# Swaps in an antibody Fv modelled against a Pseudomonas recombinase domain

The target is a resolvase/invertase-type recombinase catalytic domain-containing protein from Pseudomonas.

Target sequence: MATYAYSLIGKNPDNNYCQVCDIGKPDQAFVEKGSYGSVPVLKRPKFLEALKVLRKGDTFTISSLSVLSIDPEPRPGEMLATLRTLQATGAYVVFVQEGWALSSSLGKQFLLTLRALAQLENTVRRIRL

Starting heavy (HC) and light (LC) chains, each numbered sequentially: VH: QVQLQESGPGLVKPSETLSLTCTVSGFDIDDAFWHWVRQAPGKGLEWLGVILANGQTNYNTPFTSRLTISVDTSKNQFSLKLSSVTAADTAVYYCARYFFTTFDHWGQGTLVTVSS VL: EIVLTQSPDFQSVTPKEKVTITCRASQSVSSYLHWYQQKPDQSPKLLIKHASESASGIPSRFSGSGSGTDFTLTINSLEAEDAATYYCQQSYFSRLTFGQGTKLEIK

In silico complex, binder last:
Amino acid sequence: MATYAYSLIGKNPDNNYCQVCDIGKPDQAFVEKGSYGSVPVLKRPKFLEALKVLRKGDTFTISSLSVLSIDPEPRPGEMLATLRTLQATGAYVVFVQEGWALSSSLGKQFLLTLRALAQLENTVRRIRL
Amino acid sequence: QVQLQESGPGLVKPSETLSLTCTVSGFDIDDAFWHWVRQAPGKGLEWLGVILANGQTNYNTPFTSRLTISVDTSKNQFSLKLSSVTAADTAVYYCARYFFTTFDHWGQGTLVTVSS
Amino acid sequence: EIVLTQSPDFQSVTPKEKVTITCRASQSVSSYLHWYQQKPDQSPKLLIKHASESASGIPSRFSGSGSGTDFTLTINSLEAEDAATYYCQQSYFSRLTFGQGTKLEIK
């Protein structure tokens, strides 16, 4: 059982710390360059490296839900796909700044909300096309 | 409604182990991070450490050799043990829920006095 | 370690006046700076989260501002019930820290 961390170095803050904050001391940290914030999470090189090492029963700490969004516009469908991929690893996925785990009842409710938003997003696009 | 309640002996002899339990009601212990914070009489707040539902911990540096935090998810409880106590460990001990980067719920606190 | 330094340590104030308390962080904590109120013999109570967002049920006379290293808690018309000790706390780094506290008393 190992502990891994994932974060994205953003354009703020003054001293390089915010996106690498973690609970405890991970066995390995995966830190993405801020320029990858506009890249789909499932195509980010450090995120893919993390997926290769995650095993059932490992802990995967993510600094914030915000690092799993895509600049400039968050996409509910893409975030849902990312979170479902993380669920499939069997790892204990934790959002440090939000203070809860993906497997929690709040995490389950969040996934249901993302599904509804993704369906709405698809419906709106169909009407406008 | 979330409620936290500390319990344990209020008097501990020097060199012994201080032991407290926090019972959580109205919320699943799996759904947040759980902390211990203490406050010596007339002093400020001091963060001790955190535990996640899977047993992962992070302790404040001065306490890494003496502090153990544990969780029992079946009882919806988490606990603190502080070994080799001295009079300097006399304080009110709080358990608290960490949620969206803040301590939004606190126990009522329990005074633990370290005295012969 | 991130040190939070509050100013002043103690202040005796007249009701209905404006009170300003500051918190300075030794390194940037972005907006992850929070304020708590602790009345005598009570647990701390969250007042302001993320520098400027009021917690649920907090009177509008309490406001917060700042980002980075310099933060301010303001009480715009002090009431007698506001006599308490106020703490800032940062959650930007995993080792959480509190300011030393500011005690307010009513004249």

All structures and outcomes here are computed predictions, and no binding has been measured.

## HC N58H

With HC N58H, predicted affinity for the target stays about the same. In CDR-H2, the asparagine only grazes target G24, whereas histidine rests against target I23. This closer contact brings no clear benefit, and the starting design remains the running best.

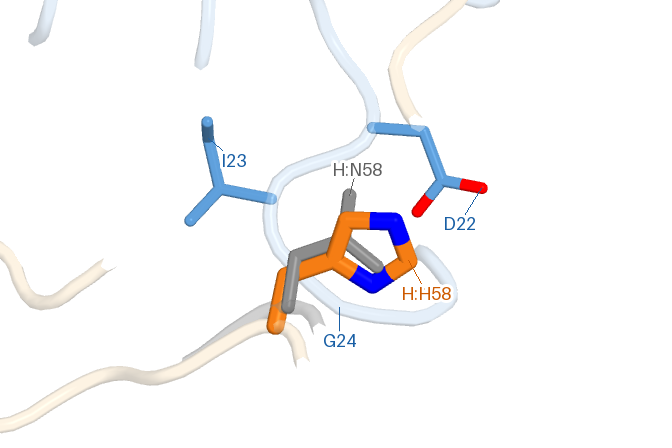
HC N58H beside target D22, I23 and G24, with the old side chain gray, the new one orange and target residues blue. Throughout, dashed lines are the polar contacts of just the one model drawn; the text goes by what most predictions agree on, which may be fewer bonds.

## HC L52A/LC F93W

The HC L52A/LC F93W mutant's modelled engagement with the target fades sharply. HC L52 in CDR-H2 lies against target I23 and V94, and LC F93 in CDR-L3 against target Y17. The mutant cannot be placed reliably, so its contacts are unknown. Alanine may uncover a hydrophobic patch, or tryptophan may crowd its site. Neither swap is kept.

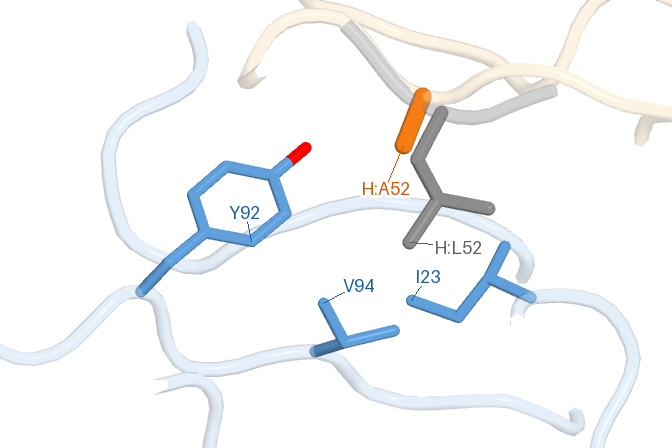
HC L52A with target I23, Y92 and V94.

## HC F99I/LC S94G

If tested, HC F99I/LC S94G is expected to come out level with the running best. In CDR-H3, HC F99 leans on target L106, while isoleucine only brushes target E98, G99 and L106. LC position 94, in CDR-L3, skims the target around D22 as either serine or glycine. Elsewhere, HC F33 meets target I23, and HC Q56 and N58 gain hydrogen bonds to the target backbone at I23 and D22, respectively. These gains may offset the looser CDR-H3 fit, but the pair is not carried forward.

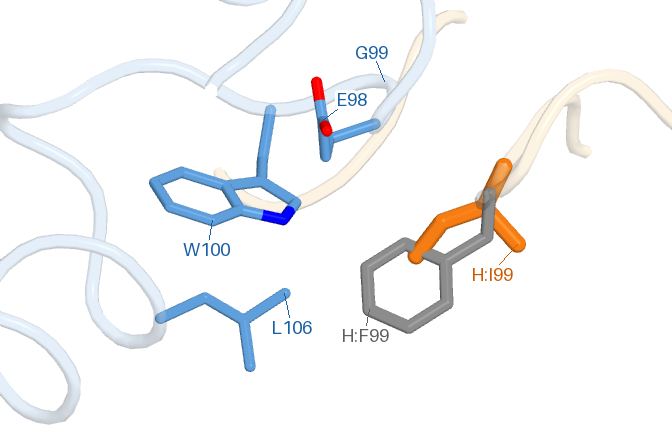
HC F99I with target E98, G99, W100 and L106.

## HC F103L

With HC F103L, affinity is predicted to increase. Neither residue at this CDR-H3 position makes a lasting target contact, but HC Y98 now hydrogen-bonds to the backbone of target V96 and settles against target G99. The effect appears indirect, perhaps because the smaller side chain lets the loop seat differently. This mutant becomes the running best.

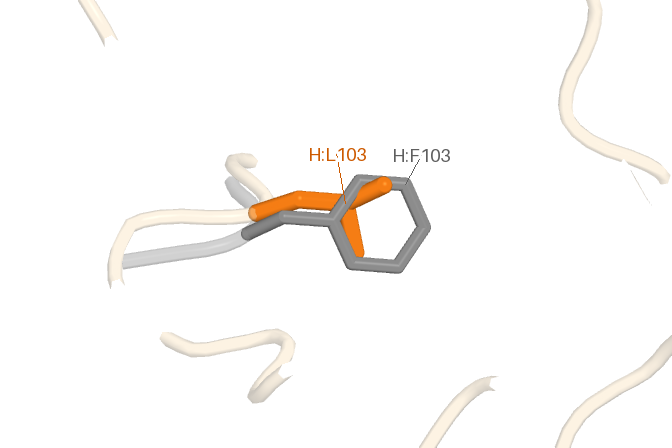
HC F103L, with no target residue near enough to be drawn.

## HC D31H

The HC D31H mutant's predicted engagement weakens greatly. The CDR-H1 aspartate hydrogen-bonds to target S104 and S105 and to the backbone of target S105 and L106. Histidine touches the same residues and keeps these bonds except the one to S104. Because a target helix begins here, a plausible inference is that its exposed amide groups favor a compact, negative carboxylate over a largely neutral ring. HC D31 stays.

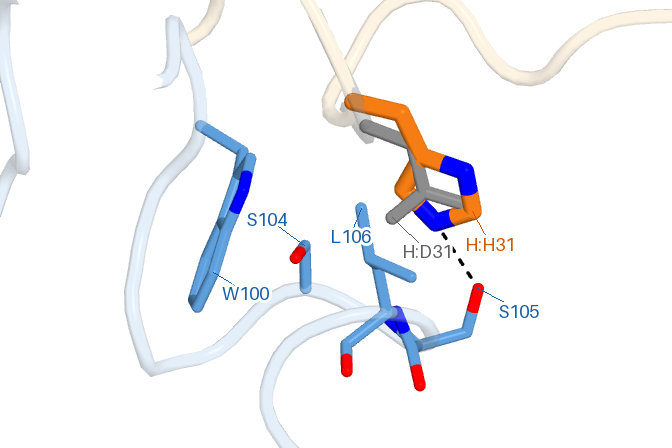
HC D31H with target W100, S104, S105 and L106.

## HC F100W

HC F100W is expected to finish even with the running best. Both aromatic residues lie against target E98 and share a main-chain hydrogen bond with it, an interaction that needs no particular side chain. Meanwhile, LC Y92 loses its packing against target Y17. The larger ring seems tolerated in CDR-H3, but is not adopted.

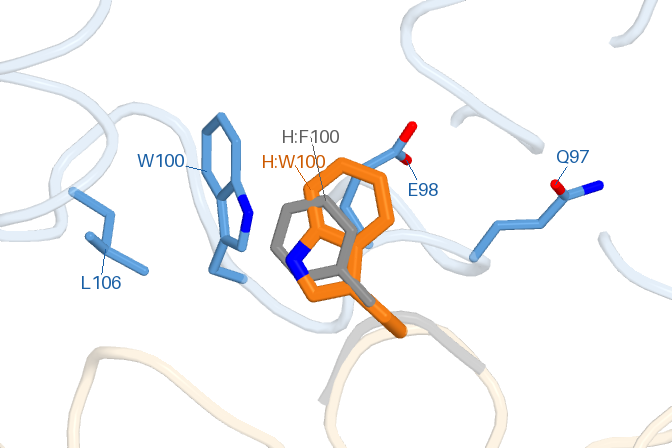
HC F100W with target Q97, E98, W100 and L106.

## HC F99Y

With HC F99Y, computed affinity decreases. Tyrosine preserves the contact with target L106, and HC N58 gains one with target I23. However, HC D31 loses its bond to target S104 and its packing against target L106, and HC Y98 loses its bond to the target V96 backbone. Accommodating the added hydroxyl may displace these neighbors. The running best is unchanged.

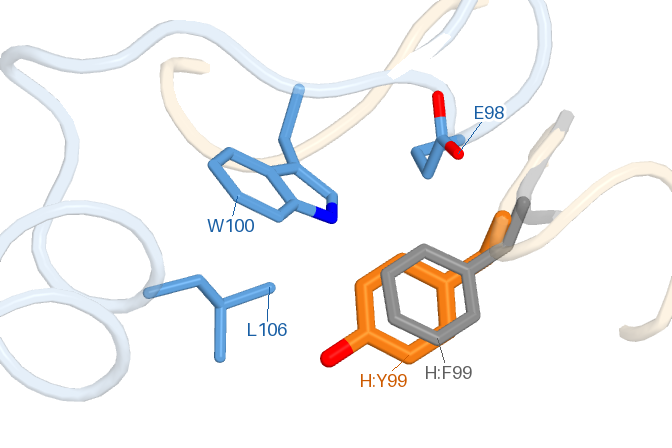
HC F99Y with target E98, W100 and L106.

## HC F33L/Q56P

The HC F33L/Q56P mutant's engagement is predicted to intensify. In CDR-H1, leucine gives up the phenylalanine's contacts with target V94 and V96 but retains both packing and a main-chain bond with target G99. In CDR-H2, proline trades the glutamine's hydrogen bond to target T3 for contact with target T59. HC N58 now bonds to target D22 and meets target I23, while HC Y98 loses its bond to target V96.

Proline may stiffen its loop and leucine may ease the fit, but their contributions cannot be separated. Both join HC F103L in the running best.

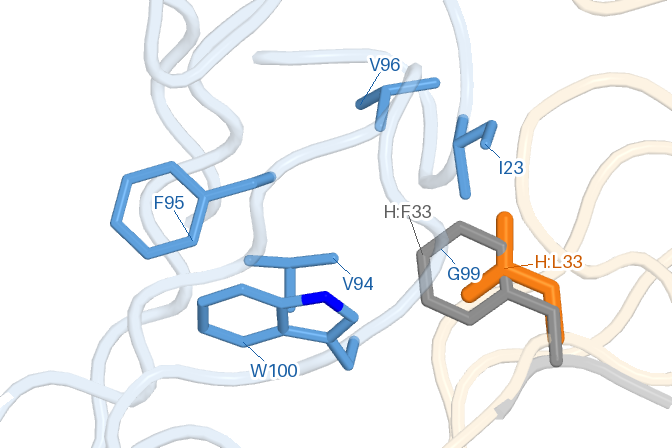
HC F33L with target I23, V94, F95, V96, G99 and W100.

## HC A32G

If tested, HC A32G is expected to come out ahead of the running best. Glycine keeps the alanine's main-chain bond with target G99, while the surrounding CDR-H1 contacts shift. HC D30 gains packing against target Y92 and a main-chain bond with target A101, whereas HC D31 and L33 lose their bonds to the backbone of target S105 and G99, respectively. Glycine's flexibility may let the loop follow this target strand more comfortably. The swap is carried forward.

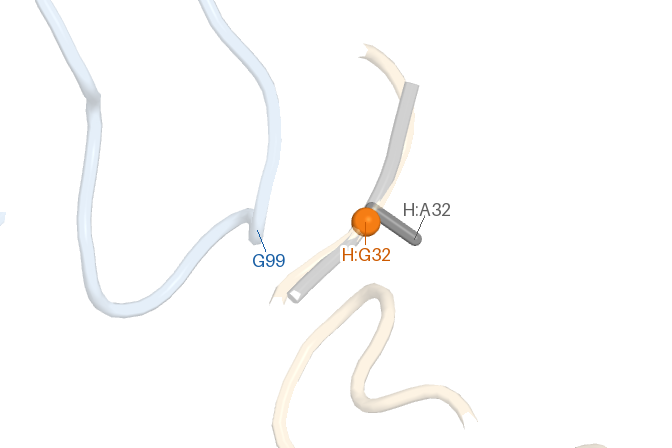
HC A32G with target G99.

## LC S30R

With LC S30R, modelled affinity stays put. The CDR-L1 serine sits at the fringe of the target loop spanning D14 to N16, and arginine extends this glancing contact to target Y17. No salt bridge to target D14 appears. Although HC Y98 gains a bond to the target Q97 backbone, the running best stands.

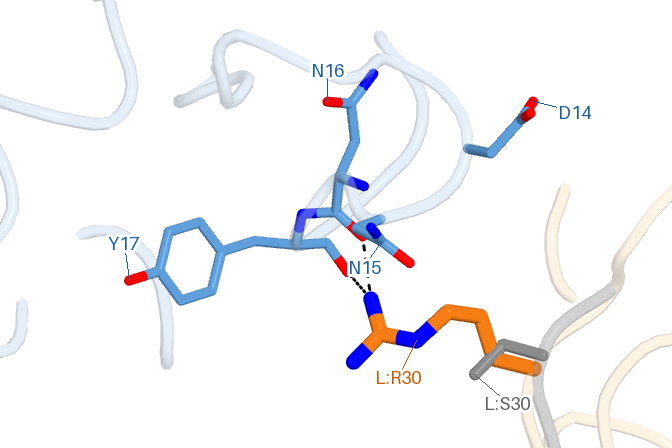
LC S30R with target D14, N15, N16 and Y17.

## HC N54M/F99R

The HC N54M/F99R mutant's computed engagement falls steeply. In CDR-H2, methionine still touches target Y92 but lacks the asparagine's hydrogen bond to target T59. Arginine contacts target G99 in place of target W100 and L106, hydrophobic residues that presumably suit phenylalanine better. HC D30 also loses its hold on target Y92 and S104. Either swap could account for the decline, and both are dropped.

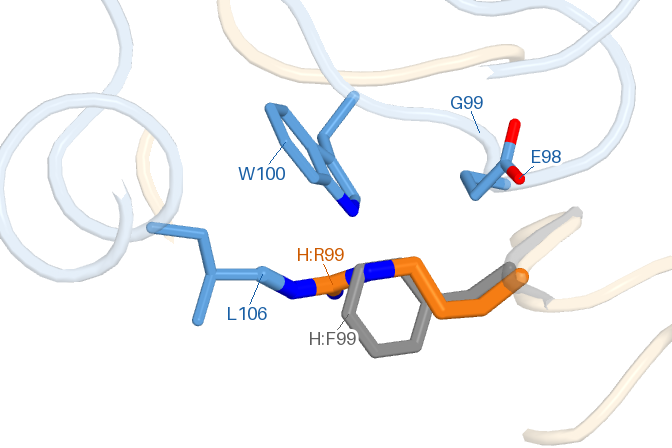
HC F99R with target E98, G99, W100 and L106.

## HC D30M/F99H

HC D30M/F99H is expected to fall behind the running best. HC D30 bonds to target Y92, lies against it and target S104, and pairs with the target A101 backbone; methionine retains only a faint touch on Y92. Histidine leaves target W100 and L106 and merely grazes target E98. A new bond from LC Y92 to the target P13 backbone apparently cannot compensate. Both sites loosen, so neither swap can be singled out, and neither is retained.

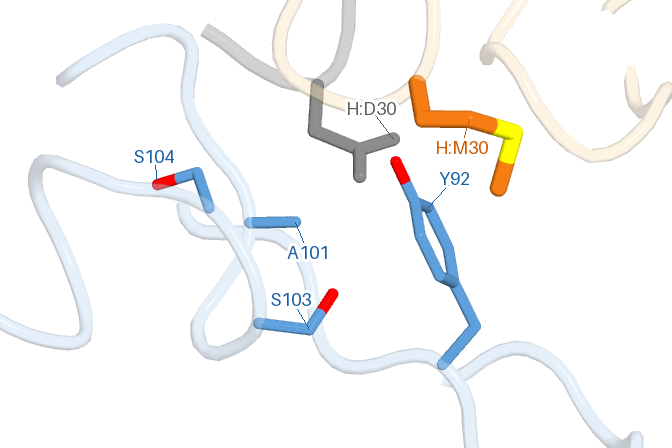
HC D30M with target Y92, A101, S103 and S104.

## HC N54K

With HC N54K, predicted affinity drops markedly. Like methionine, lysine stays against target Y92 but forfeits the hydrogen bond to target T59. HC D30 again loses its contacts with target Y92, this time along with its bond to target A101. The shared pattern suggests that the short amide of HC N54 both anchors CDR-H2 and leaves room for CDR-H1. The asparagine is kept.

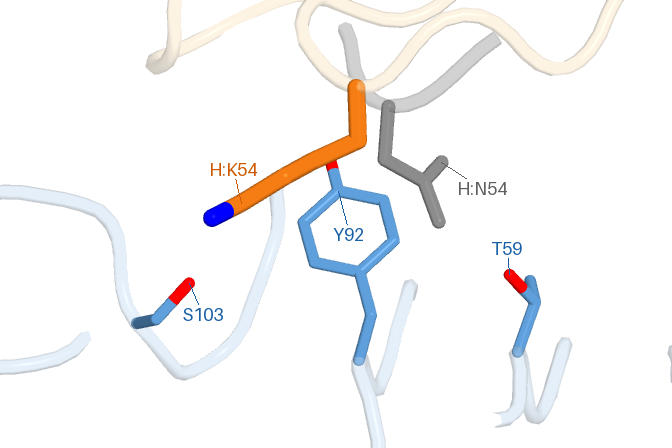
HC N54K with target T59, Y92 and S103.

## HC T57H

The HC T57H mutant's engagement is predicted to fade. Both residues make the same main-chain bond from CDR-H2 to target G24, and HC P56 even gains contact with target I23. The contacts do not explain the decline, and the swap is set aside.

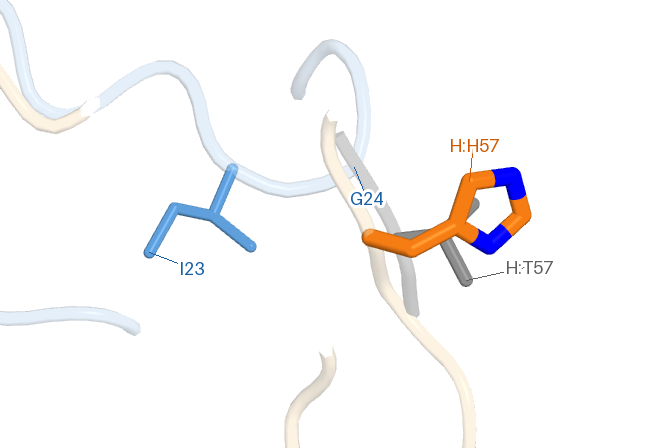
HC T57H with target I23 and G24.

## HC A32G/F33L/Q56P/F103L

The best design overall carries HC A32G/F33L/Q56P/F103L with an unchanged LC. It is predicted to be far better than the starting design, and its interface is modelled with confidence.

Final sequence: VH: QVQLQESGPGLVKPSETLSLTCTVSGFDIDDGLWHWVRQAPGKGLEWLGVILANGPTNYNTPFTSRLTISVDTSKNQFSLKLSSVTAADTAVYYCARYFFTTLDHWGQGTLVTVSS VL: EIVLTQSPDFQSVTPKEKVTITCRASQSVSSYLHWYQQKPDQSPKLLIKHASESASGIPSRFSGSGSGTDFTLTINSLEAEDAATYYCQQSYFSRLTFGQGTKLEIK

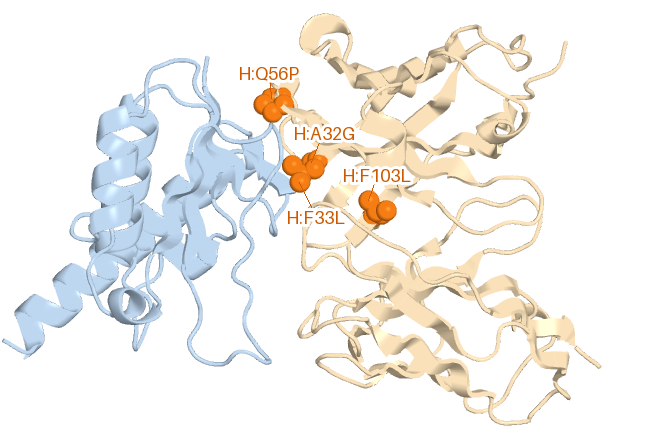
The final complex, with the target pale blue, the binder pale orange and side chains that differ from the start as orange spheres.

The predictions favor a binder that follows the target's backbone, with main-chain bonds from HC T101, F100, G32 and D30 to target Q97, E98, G99 and A101, respectively. Around these, they favor short polar side chains: aspartate at HC 31 by the target helix and asparagine at HC 54 by target T59. Hydrophobic residues cover the nonpolar patches, with HC V50 and L52 at target I23 and HC F99 at target W100 and L106. LC Y32 and Y92 add aromatic contacts at target Y17.

The predicted gains come with smaller residues that may help the loops settle: glycine at HC 32, leucine at HC 103, and HC L33 paired with P56. The predictions disfavor histidine at HC 31 or 57, lysine at HC 54 and tyrosine at HC 99. Methionine at HC 30 or 54, arginine or histidine at HC 99, alanine at HC 52 and tryptophan at LC 93 also warrant caution, although that evidence comes only from paired swaps.